# Designing a minibinder for ribonuclease VapC

The target is bacterial ribonuclease VapC: MLRFLLDTNICIYLMKEQPEPVIRRFSACKPGEVGVSSITWAELCCGLEVHNSPPELTALSNSLVINDFDVQAAAFFGNLSRQFPARKNSLNRMIAAHAISLGITLVTNNVADFALYADAGLVVENWTTSA

The starting binder is: MSEKYFMLKEVYDFLEERGYSPDKGAKLYRLYMRFVRELAERNGGVPSEVSEEDREEFRRRAEEELE

Modelled complex:
């Protein structure tokens, strides 16, 4: 059962195998509990060279549930955009909307970037801090 | 049926058998990452299917990693 949606930075930490709290927290999860939005996956793909994707990205694709940013997520994104019209970072708002639409926790090291969406029901965890 | 989670499932099953701890989890995650890099080097990319020989080798390394 999916419980956590990771942002781009957390995925990069997993591929770099640091910092330790992220690795420990991820390894405590069961298969299928952790995923990403296809929006986040697209961001990771933008960082690729023209040649083969790095094996670390393939390892993530085998370890994570990649969730399509579907019509329900889009509807939540529309609602968030109306509620927070001055925000410019649409990618963060899409990921927040996706997490809310799935009813799961967004994992990020940038809690401040998402704090305003708590009013819309976003739950956030920071895995870079020790539990 | 897809084996999308093969390597992660192997790590999870091993940890369940041997008893989870944060140290064991981190060690096996890093082993998983190393093993995928080695497969990619050997095969010119990460293979879509992992042979039973490679699965057994992964399990053997997992035993050693936690000793």
């Amino acid at each position: 059962m999916l419980r956590f949606l990771l942002d781009t930075n957390i995925c990069i930490y997993l591929m770099k195998e640091q910092p330790e709290p992220v690795i420990r927290r991820f390894s405590a999860c069961k298969p299928g509990e952790v995923g990403v939005s296809s929006i986040t996956w697209a961001e990771l793909c933008c960082g690729l060279e023209v040649h083969n994707s790095p094996p670390e990205l393939t390892a993530l694709s085998n370890s994570l549930v990649i969730n399509d940013f579907d019509v329900q997520a889009a509807a939540f994104f529309g609602n968030l955009s109306r509620q927070f019209p001055a925000r410019k970072n649409s990618l963060n708002r899409m990921i927040a909307a996706h997490a809310i639409s799935l009813g799961i926790t967004l994992v990020t090291n940038n809690v401040a970037d998402f704090a305003l969406y708590a009013d819309a029901g976003l739950v956030v965890e920071n895995w870079t801090t020790s539990a | 049926m897809s084996e999308k989670y093969f390597m992660l499932k192997e790590v999870y099953d091993f940890l369940e058998e041997r008893g989870y701890s944060p140290d064991k989890g981190a060690k096996l995650y890093r082993l998983y990452m190393r093993f995928v890099r080695e497969l990619a080097e050997r095969n010119g990319g990460v293979p879509s299917e992992v042979s039973e020989e490679d699965r057994e080798e992964f399990r053997r390394r997992a035993e050693e990693e936690l000793e």

All structures here are computer models of the binder with its target, and every outcome is a prediction drawn from them, not a measurement.

## Helix 2 and the target surface around E17 and E56

Q: The first candidate combines M33F and S48K. Binder M33, in helix 2, rests against target E17, E56 and A59, while loop residue S48 makes no lasting contact. How does it compare with the starting design?

A: The two are about level by the score, so the starting design remains the incumbent, the best design so far. F33 adds target M15 and L60 to its contacts, and K48 finds no partner. Binder Y32 loses its hold on target A59, which may offset the ring's wider reach.

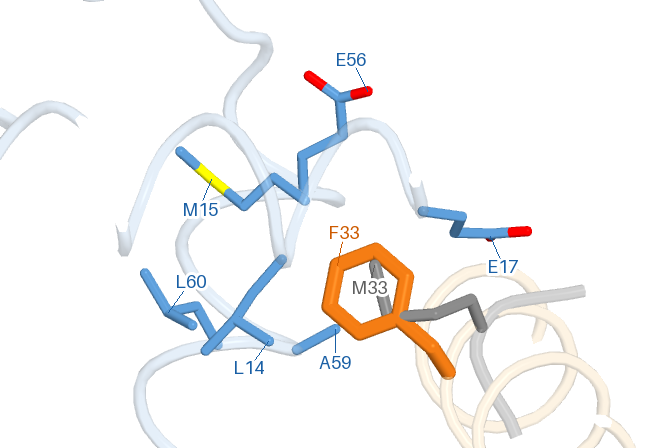
M33F near target M15, E17, E56, A59 and L60, with the old side chain gray, the new one orange and target residues blue. In every panel, a dashed line is a polar contact in that particular model; the text counts only contacts that most of the models share.

Q: What if M33F comes with V11A, at a helix 1 position with no steady link to the target?

A: This pair is predicted to boost binding and becomes the incumbent. F33 again reaches target M15 and L60, plausibly covering more nonpolar surface than methionine does. A11 makes no lasting contact, but binder Y5 and Y20 gain hydrogen bonds to the target's L64 backbone and S27, respectively. Since M33F brings no gain alongside S48K, the ring cannot take sole credit.

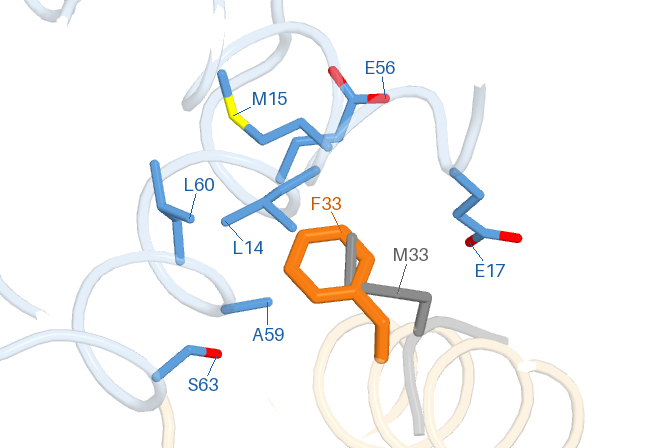
M33F among target L14, M15, E17, E56, A59, L60 and S63.

Q: Binder G25 grazes target S27, and binder R37 lies against target P55 and E56, forming a salt bridge with the latter. What do G25K and R37S do to helix 2?

A: They bring a large predicted loss. K25 adds no real contact, and S37 keeps only target P55. A short, neutral serine cannot replace arginine's charge pairing, a likely cost, although the lysine may contribute.

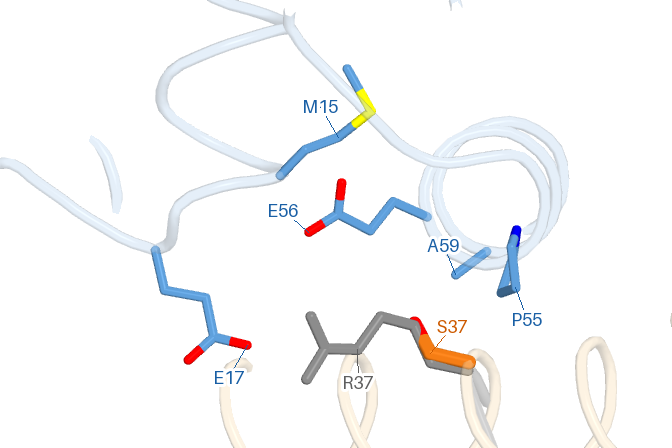
R37S beside target E17, P55, E56 and A59.

## Helix 1 and the loop after helix 2

Q: Next come L8P, D23E, E41L and R61L. Binder L8 nestles against target P31 and S63, D23 pairs with target R24, E41 touches target P55, and binder R61, in helix 3, has no partner. What happens?

A: The candidate is far inferior by the score. P8 and E23 only skim the target, L41 retains target P55, and L61 stays unengaged. Proline probably disturbs helix 1 while removing a nonpolar contact, and the salt bridge to target R24 is gone too.

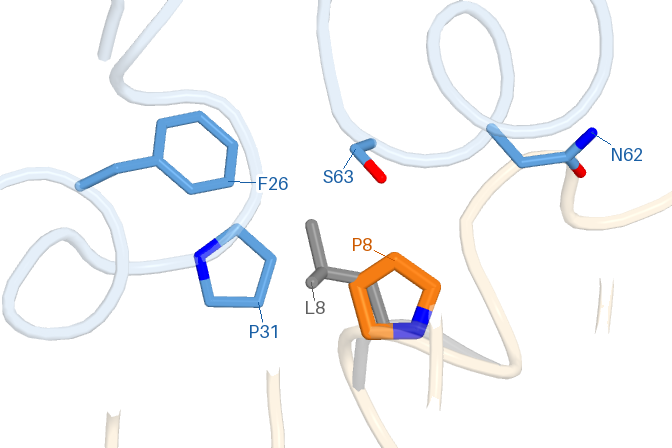
L8P near target F26, P31, N62 and S63.

Q: Binder loop residues G45 and V46 brush target T58, while the binder's F6 and E56 have no stable target contacts. How do F6E, G45Q, V46P and E56Q fare?

A: They are expected to hurt badly, and the model cannot place the binder reliably. Replacing a flexible glycine and adding a rigid proline might distort the loop, but no dependable contacts are available to test that idea.

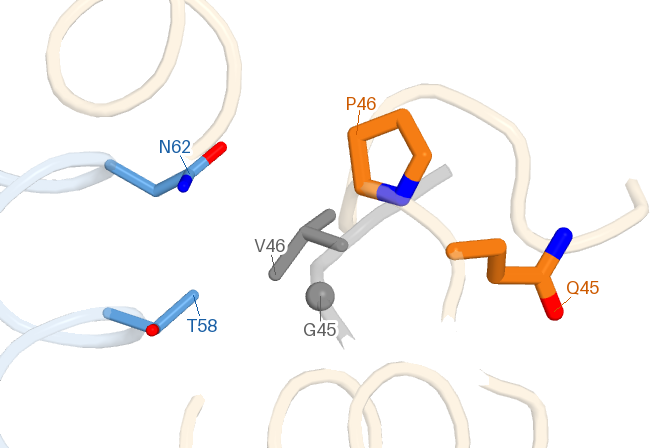
G45Q and V46P near target T58 and N62, with the variant laid onto the earlier design's pose.

Q: Binder K9 sits at the fringe of target P31, as V46 does at target T58. What comes of K9L with V46A?

A: Predicted binding falls sharply. L9 now lies against target P31 and A46 still only brushes target T58, while binder Y5 loses target N62 and V65. Other contacts appear, so the size of the loss is not well explained.

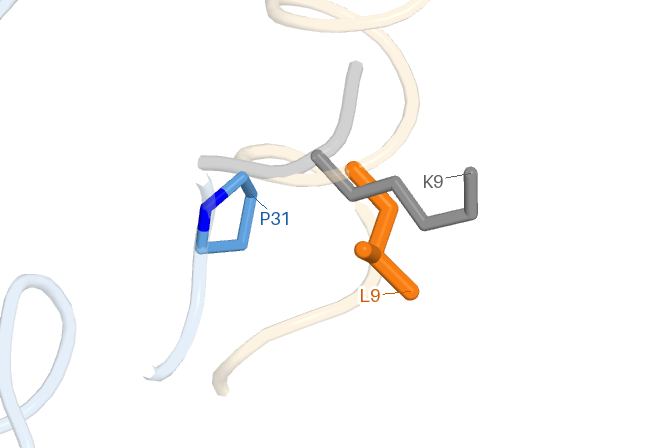
K9L beside target P31.

Q: Consider M7I, K9Q, Y12H and D23E. Binder M7 has no target partner, K9 grazes target P31, Y12 covers target K30 and P31, and D23 forms the salt bridge to target R24. What is the result?

A: The set is expected to reduce affinity. I7, Q9 and H12 behave much like the residues they replace, but E23 again loses the bridge. Glutamate keeps the charge, so its extra length may be the difficulty, though the mutation is not isolated.

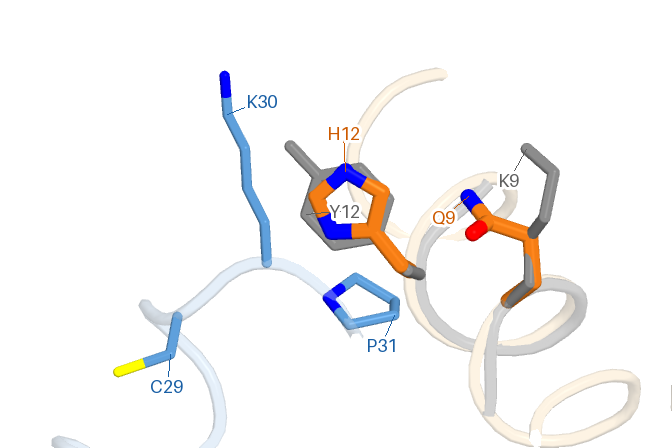
Y12H and K9Q near target C29, K30 and P31.

## The face of helix 2 and its neighbors

Q: Binder Y29 contacts target L14, I23 and F26, and F33 spans target M15, E17, E56, A59 and L60. Binder R30 and R37 form salt bridges with target E20 and E56, respectively. What follows from Y29L, R30S, F33I and R37L?

A: A large predicted loss follows, with no trustworthy placement of the binder. Two rings and two positive charges disappear together, which probably strips away both the nonpolar center and its pairing with the acidic rim.

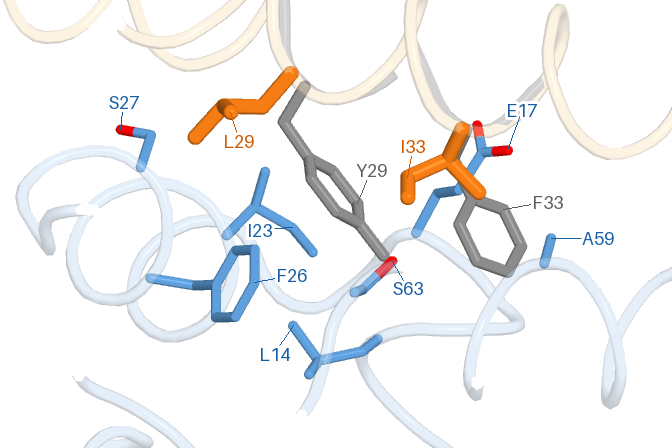
F33I and Y29L near target L14, E17, I23, F26 and S63, with the variant laid onto the earlier design's pose.

Q: Binder Y5 runs along target N62 to V65 and hydrogen-bonds to the L64 backbone. Besides its salt bridge, binder R30 touches target I23 and bonds to the target's E17 backbone. How do Y5F and R30Q compare with the incumbent?

A: They are inferior by the score. F5 shifts toward target P31 and G32 and gives up the L64 bond, while Q30 merely grazes target E17. The missing hydroxyl and the missing charge could each matter.

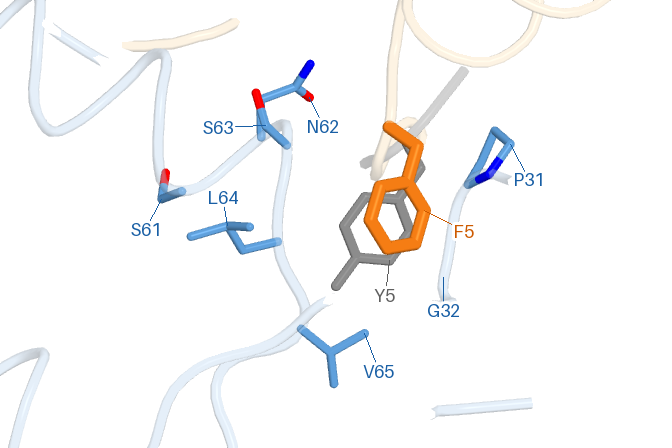
Y5F near target P31, G32 and S61 through V65.

Q: This candidate carries D23E, G25A, V36L and S48P. Binder D23 pairs with target R24, G25 skims target S27, V36 meets target A59, and S48 is unengaged. How does it do?

A: It is predicted to diminish binding greatly. A25 settles against target S27, L36 keeps target A59, and P48 remains unengaged. E23 once more lacks the salt bridge, and binder Y20 loses its hydrogen bonds to target R24 and S27. A loosening of this edge may be responsible.

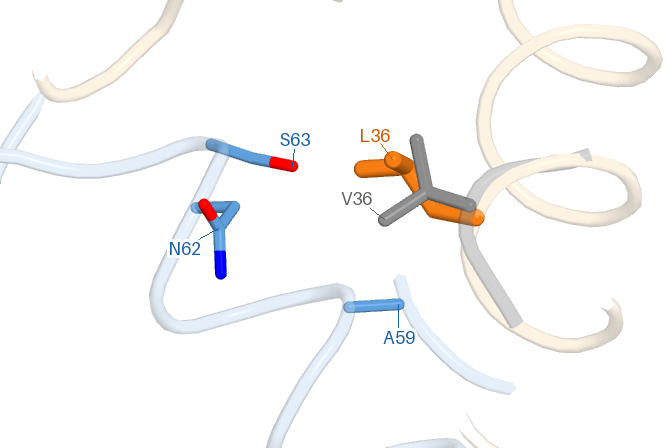
V36L beside target A59, N62 and S63.

Q: What about K4Y, D23Y, A26Y and F33M? Binder K4 lightly touches target S61, L64 and I66, and A26 lies just off target E20, I23, R24 and S27. Binder D23 holds target R24, and F33 fills the patch by target M15 and L60.

A: The candidate is much inferior by the score, and its position on the target is uncertain. M33 is accommodated in the starting design, so the tyrosines are likelier suspects. Y23 removes a charge, and Y26 may crowd a narrow gap.

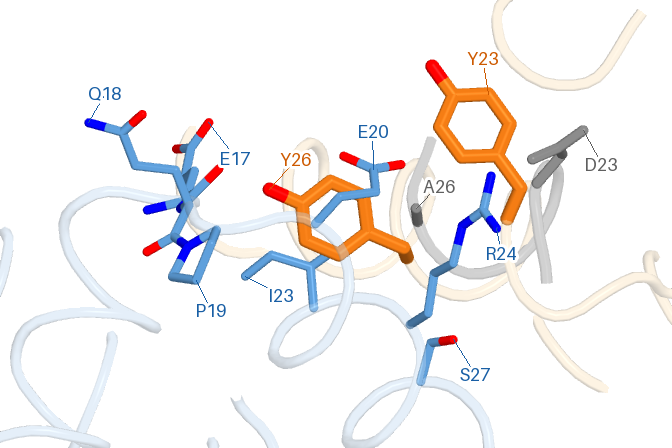
A26Y and D23Y near target E20, I23, R24 and S27, with the variant laid onto the earlier design's pose.

Q: Binder P22, at the start of helix 2, leans on target R24, and binder R30 engages target E17, E20 and I23. What is the effect of P22R and R30Y?

A: Together they are expected to reduce affinity substantially. Y30 keeps the bond to the target's E17 backbone and touches all three residues, but cannot form a salt bridge. R22 makes little contact with target R24, perhaps because like charges repel.

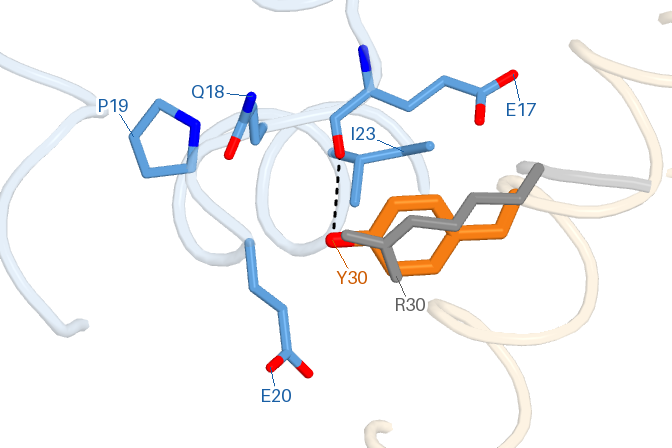
R30Y beside target E17, E20 and I23.

Q: Binder Y20, in a loop, hydrogen-bonds to target R24 and S27 and covers A28. Binder Y32 hydrogen-bonds to target N62 and S63. What do Y20R and Y32I produce?

A: The predicted loss is large. R20 retains just a bond to the target's S27 backbone, and I32 has no lasting contact. Isoleucine lacks tyrosine's reach and hydroxyl, which probably suit this polar patch, but either mutation could be costly.

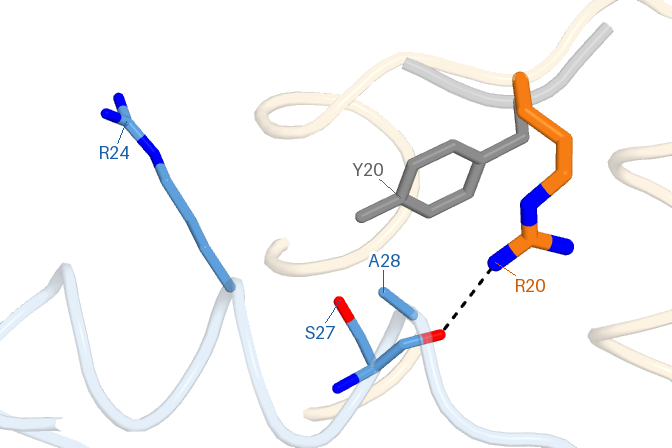
Y20R near target R24, S27 and A28.

## Around target S27, P31 and T58

Q: K9Q and Y12H return, now with L15K and P47I. Binder K9 grazes target P31 and Y12 covers target K30 and P31. Neither L15, in helix 1, nor loop residue P47 has a steady partner. How does this combination fare?

A: It is expected to enhance affinity, and all four mutations pass into the new incumbent. Q9 and H12 preserve the old contacts. K15 donates a hydrogen bond to the target's S27 backbone, and I47 rests on target T58. These additions at opposite ends of the interface plausibly outweigh binder Y20's lost hydrogen bonds, though neither is tested alone.

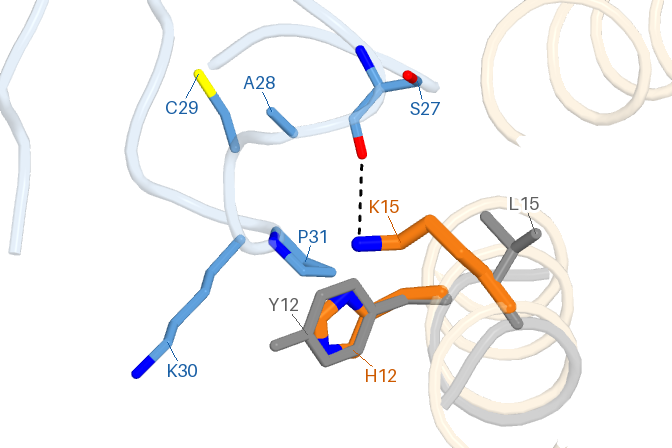
Y12H and L15K along target S27 through P31.

Q: In this incumbent, binder L8 touches target F26, P31 and S63, and Y29 touches target F26 and S27. Binder R30 holds target E17 and E20, and E41 meets target P55. What happens with L8F, Y29R, R30D and E41M?

A: They are expected to hurt severely, leaving the complex without a reliable arrangement. D30 would put a negative charge beside two target glutamates, and R29 would bring a charge to a largely nonpolar spot. Either could be disruptive.

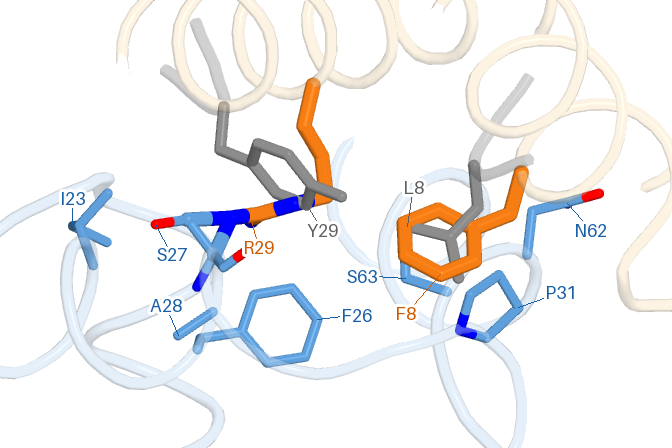
L8F and Y29R near target I23, F26, S27, P31 and S63.

Q: Binder G25 and V46 only skim target S27 and T58, respectively. What do G25Q and V46Q change?

A: Predicted binding is essentially unchanged, and the incumbent stays. Both glutamines remain at the margin, with Q25 also brushing target A28. These positions seem to have room for a flexible, neutral side chain.

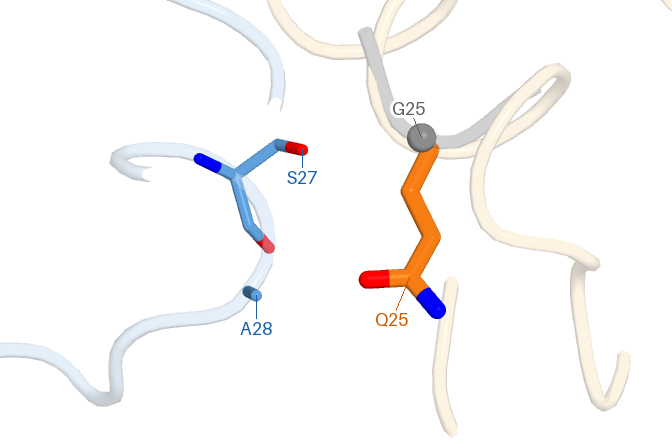
G25Q beside target S27 and A28.

## The target stretch from A59 to L64

Q: Binder Y5 lies against target N62 and L64, bonding to the L64 backbone, and binder P22 leans on target R24. How do Y5N and P22Y perform?

A: The pair is predicted to diminish binding. Y22 keeps target R24 and adds A28, but N5 has no steady contact, and binder K4 loses its bond to the target's S61 backbone. Asparagine is probably too short to anchor this end of helix 1.

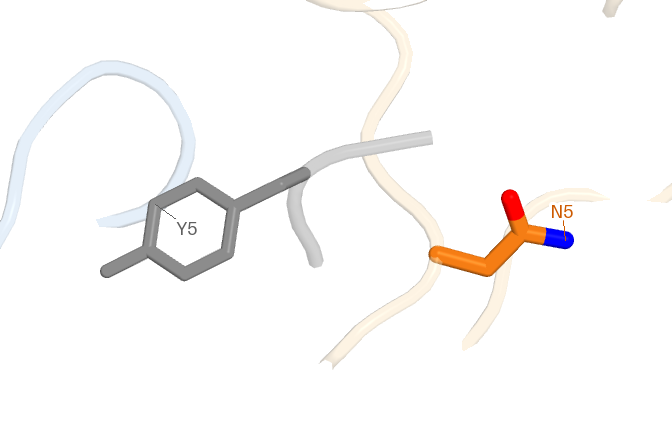
Y5N, with the old binder laid onto the new pose and no target residue close enough to be drawn.

Q: Y5P alters that same contact with target N62 and L64, and E41A shortens a binder residue touching target P55. What is the outcome?

A: This candidate is inferior by the score. A41 still reaches target P55, whereas P5 touches only target S63, and binder K4 lets go of target S61 and N62. The lost ring and hydrogen bond are the likelier cause.

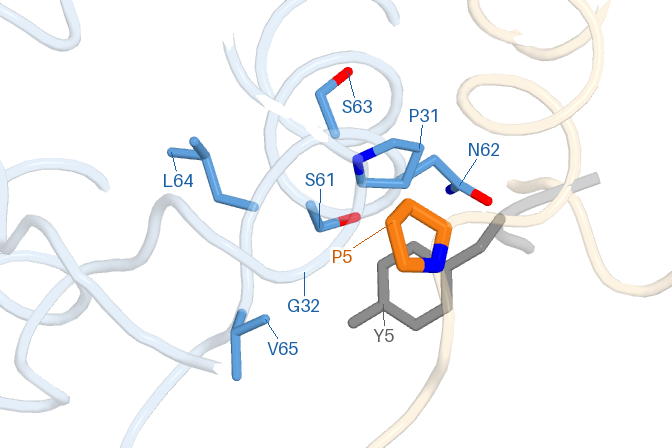
Y5P near target P31, G32 and S61 through V65.

Q: Binder V36 sits against target A59, and V46 brushes target T58. What do V36W and V46L bring?

A: They bring a steep predicted loss. W36 reaches target N62 as well as A59, while L46 has no lasting contact. Binder L8, Y29 and F33 all lose or exchange partners, suggesting that the bulky tryptophan shifts the fit.

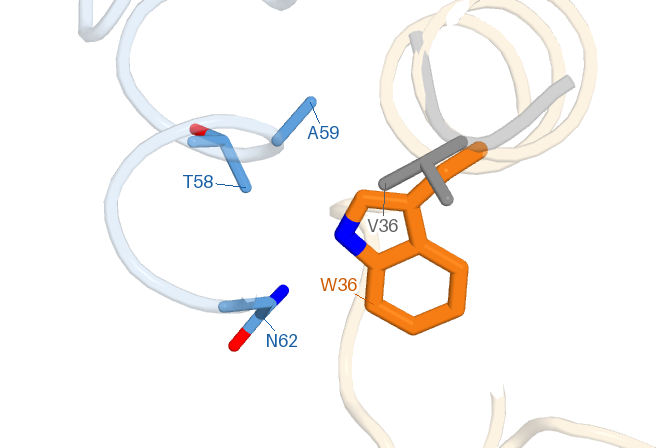
V36W beside target T58, A59 and N62.

## What VapC wants from a binder

The best design carries K9Q, V11A, Y12H, L15K, M33F and P47I. It is far superior to the start by the score, and its interface is modeled with confidence.

Its sequence is: MSEKYFMLQEAHDFKEERGYSPDKGAKLYRLYFRFVRELAERNGGVISEVSEEDREEFRRRAEEELE

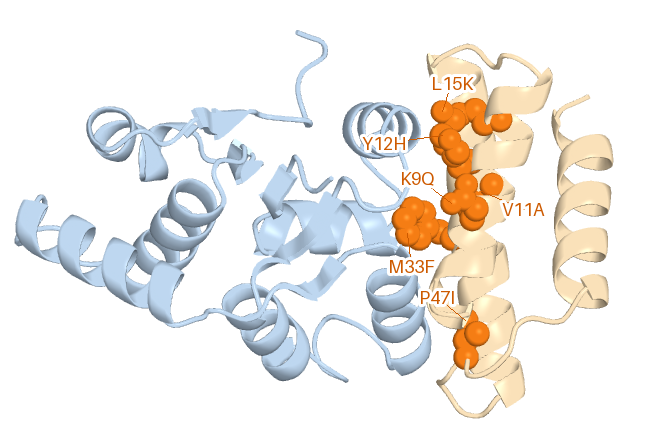
The whole final complex, with the target pale blue, the binder pale orange and side chains that differ from the start as orange spheres.

Because mutations always arrive in groups, preferences at single positions are inferences. The predictions favor a nonpolar center, with binder L8, Y29 and F33 gathered around target F26 and a compact V36 against target A59. Around it they favor matched charges: binder R30 for target E20, R37 for the acidic patch of target E17 and E56, and aspartate rather than glutamate at binder position 23 for target R24.

At the edges, the models prefer hydrogen-bonding tyrosines, binder Y5 for the target's L64 backbone and Y32 for target S63. They also favor the combination that includes binder K15, reaching the target's S27 backbone, and I47, against target T58. A ring at binder position 12, tyrosine or histidine, covers target K30 and P31, while positions 25 and 46 tolerate glutamine.

The predictions argue against prolines in helix 1, removing or reversing the paired charges, replacing the central rings, and large aromatics at binder positions 26 or 36. An added contact is no guarantee of a predicted gain, since it often comes with the loss of others.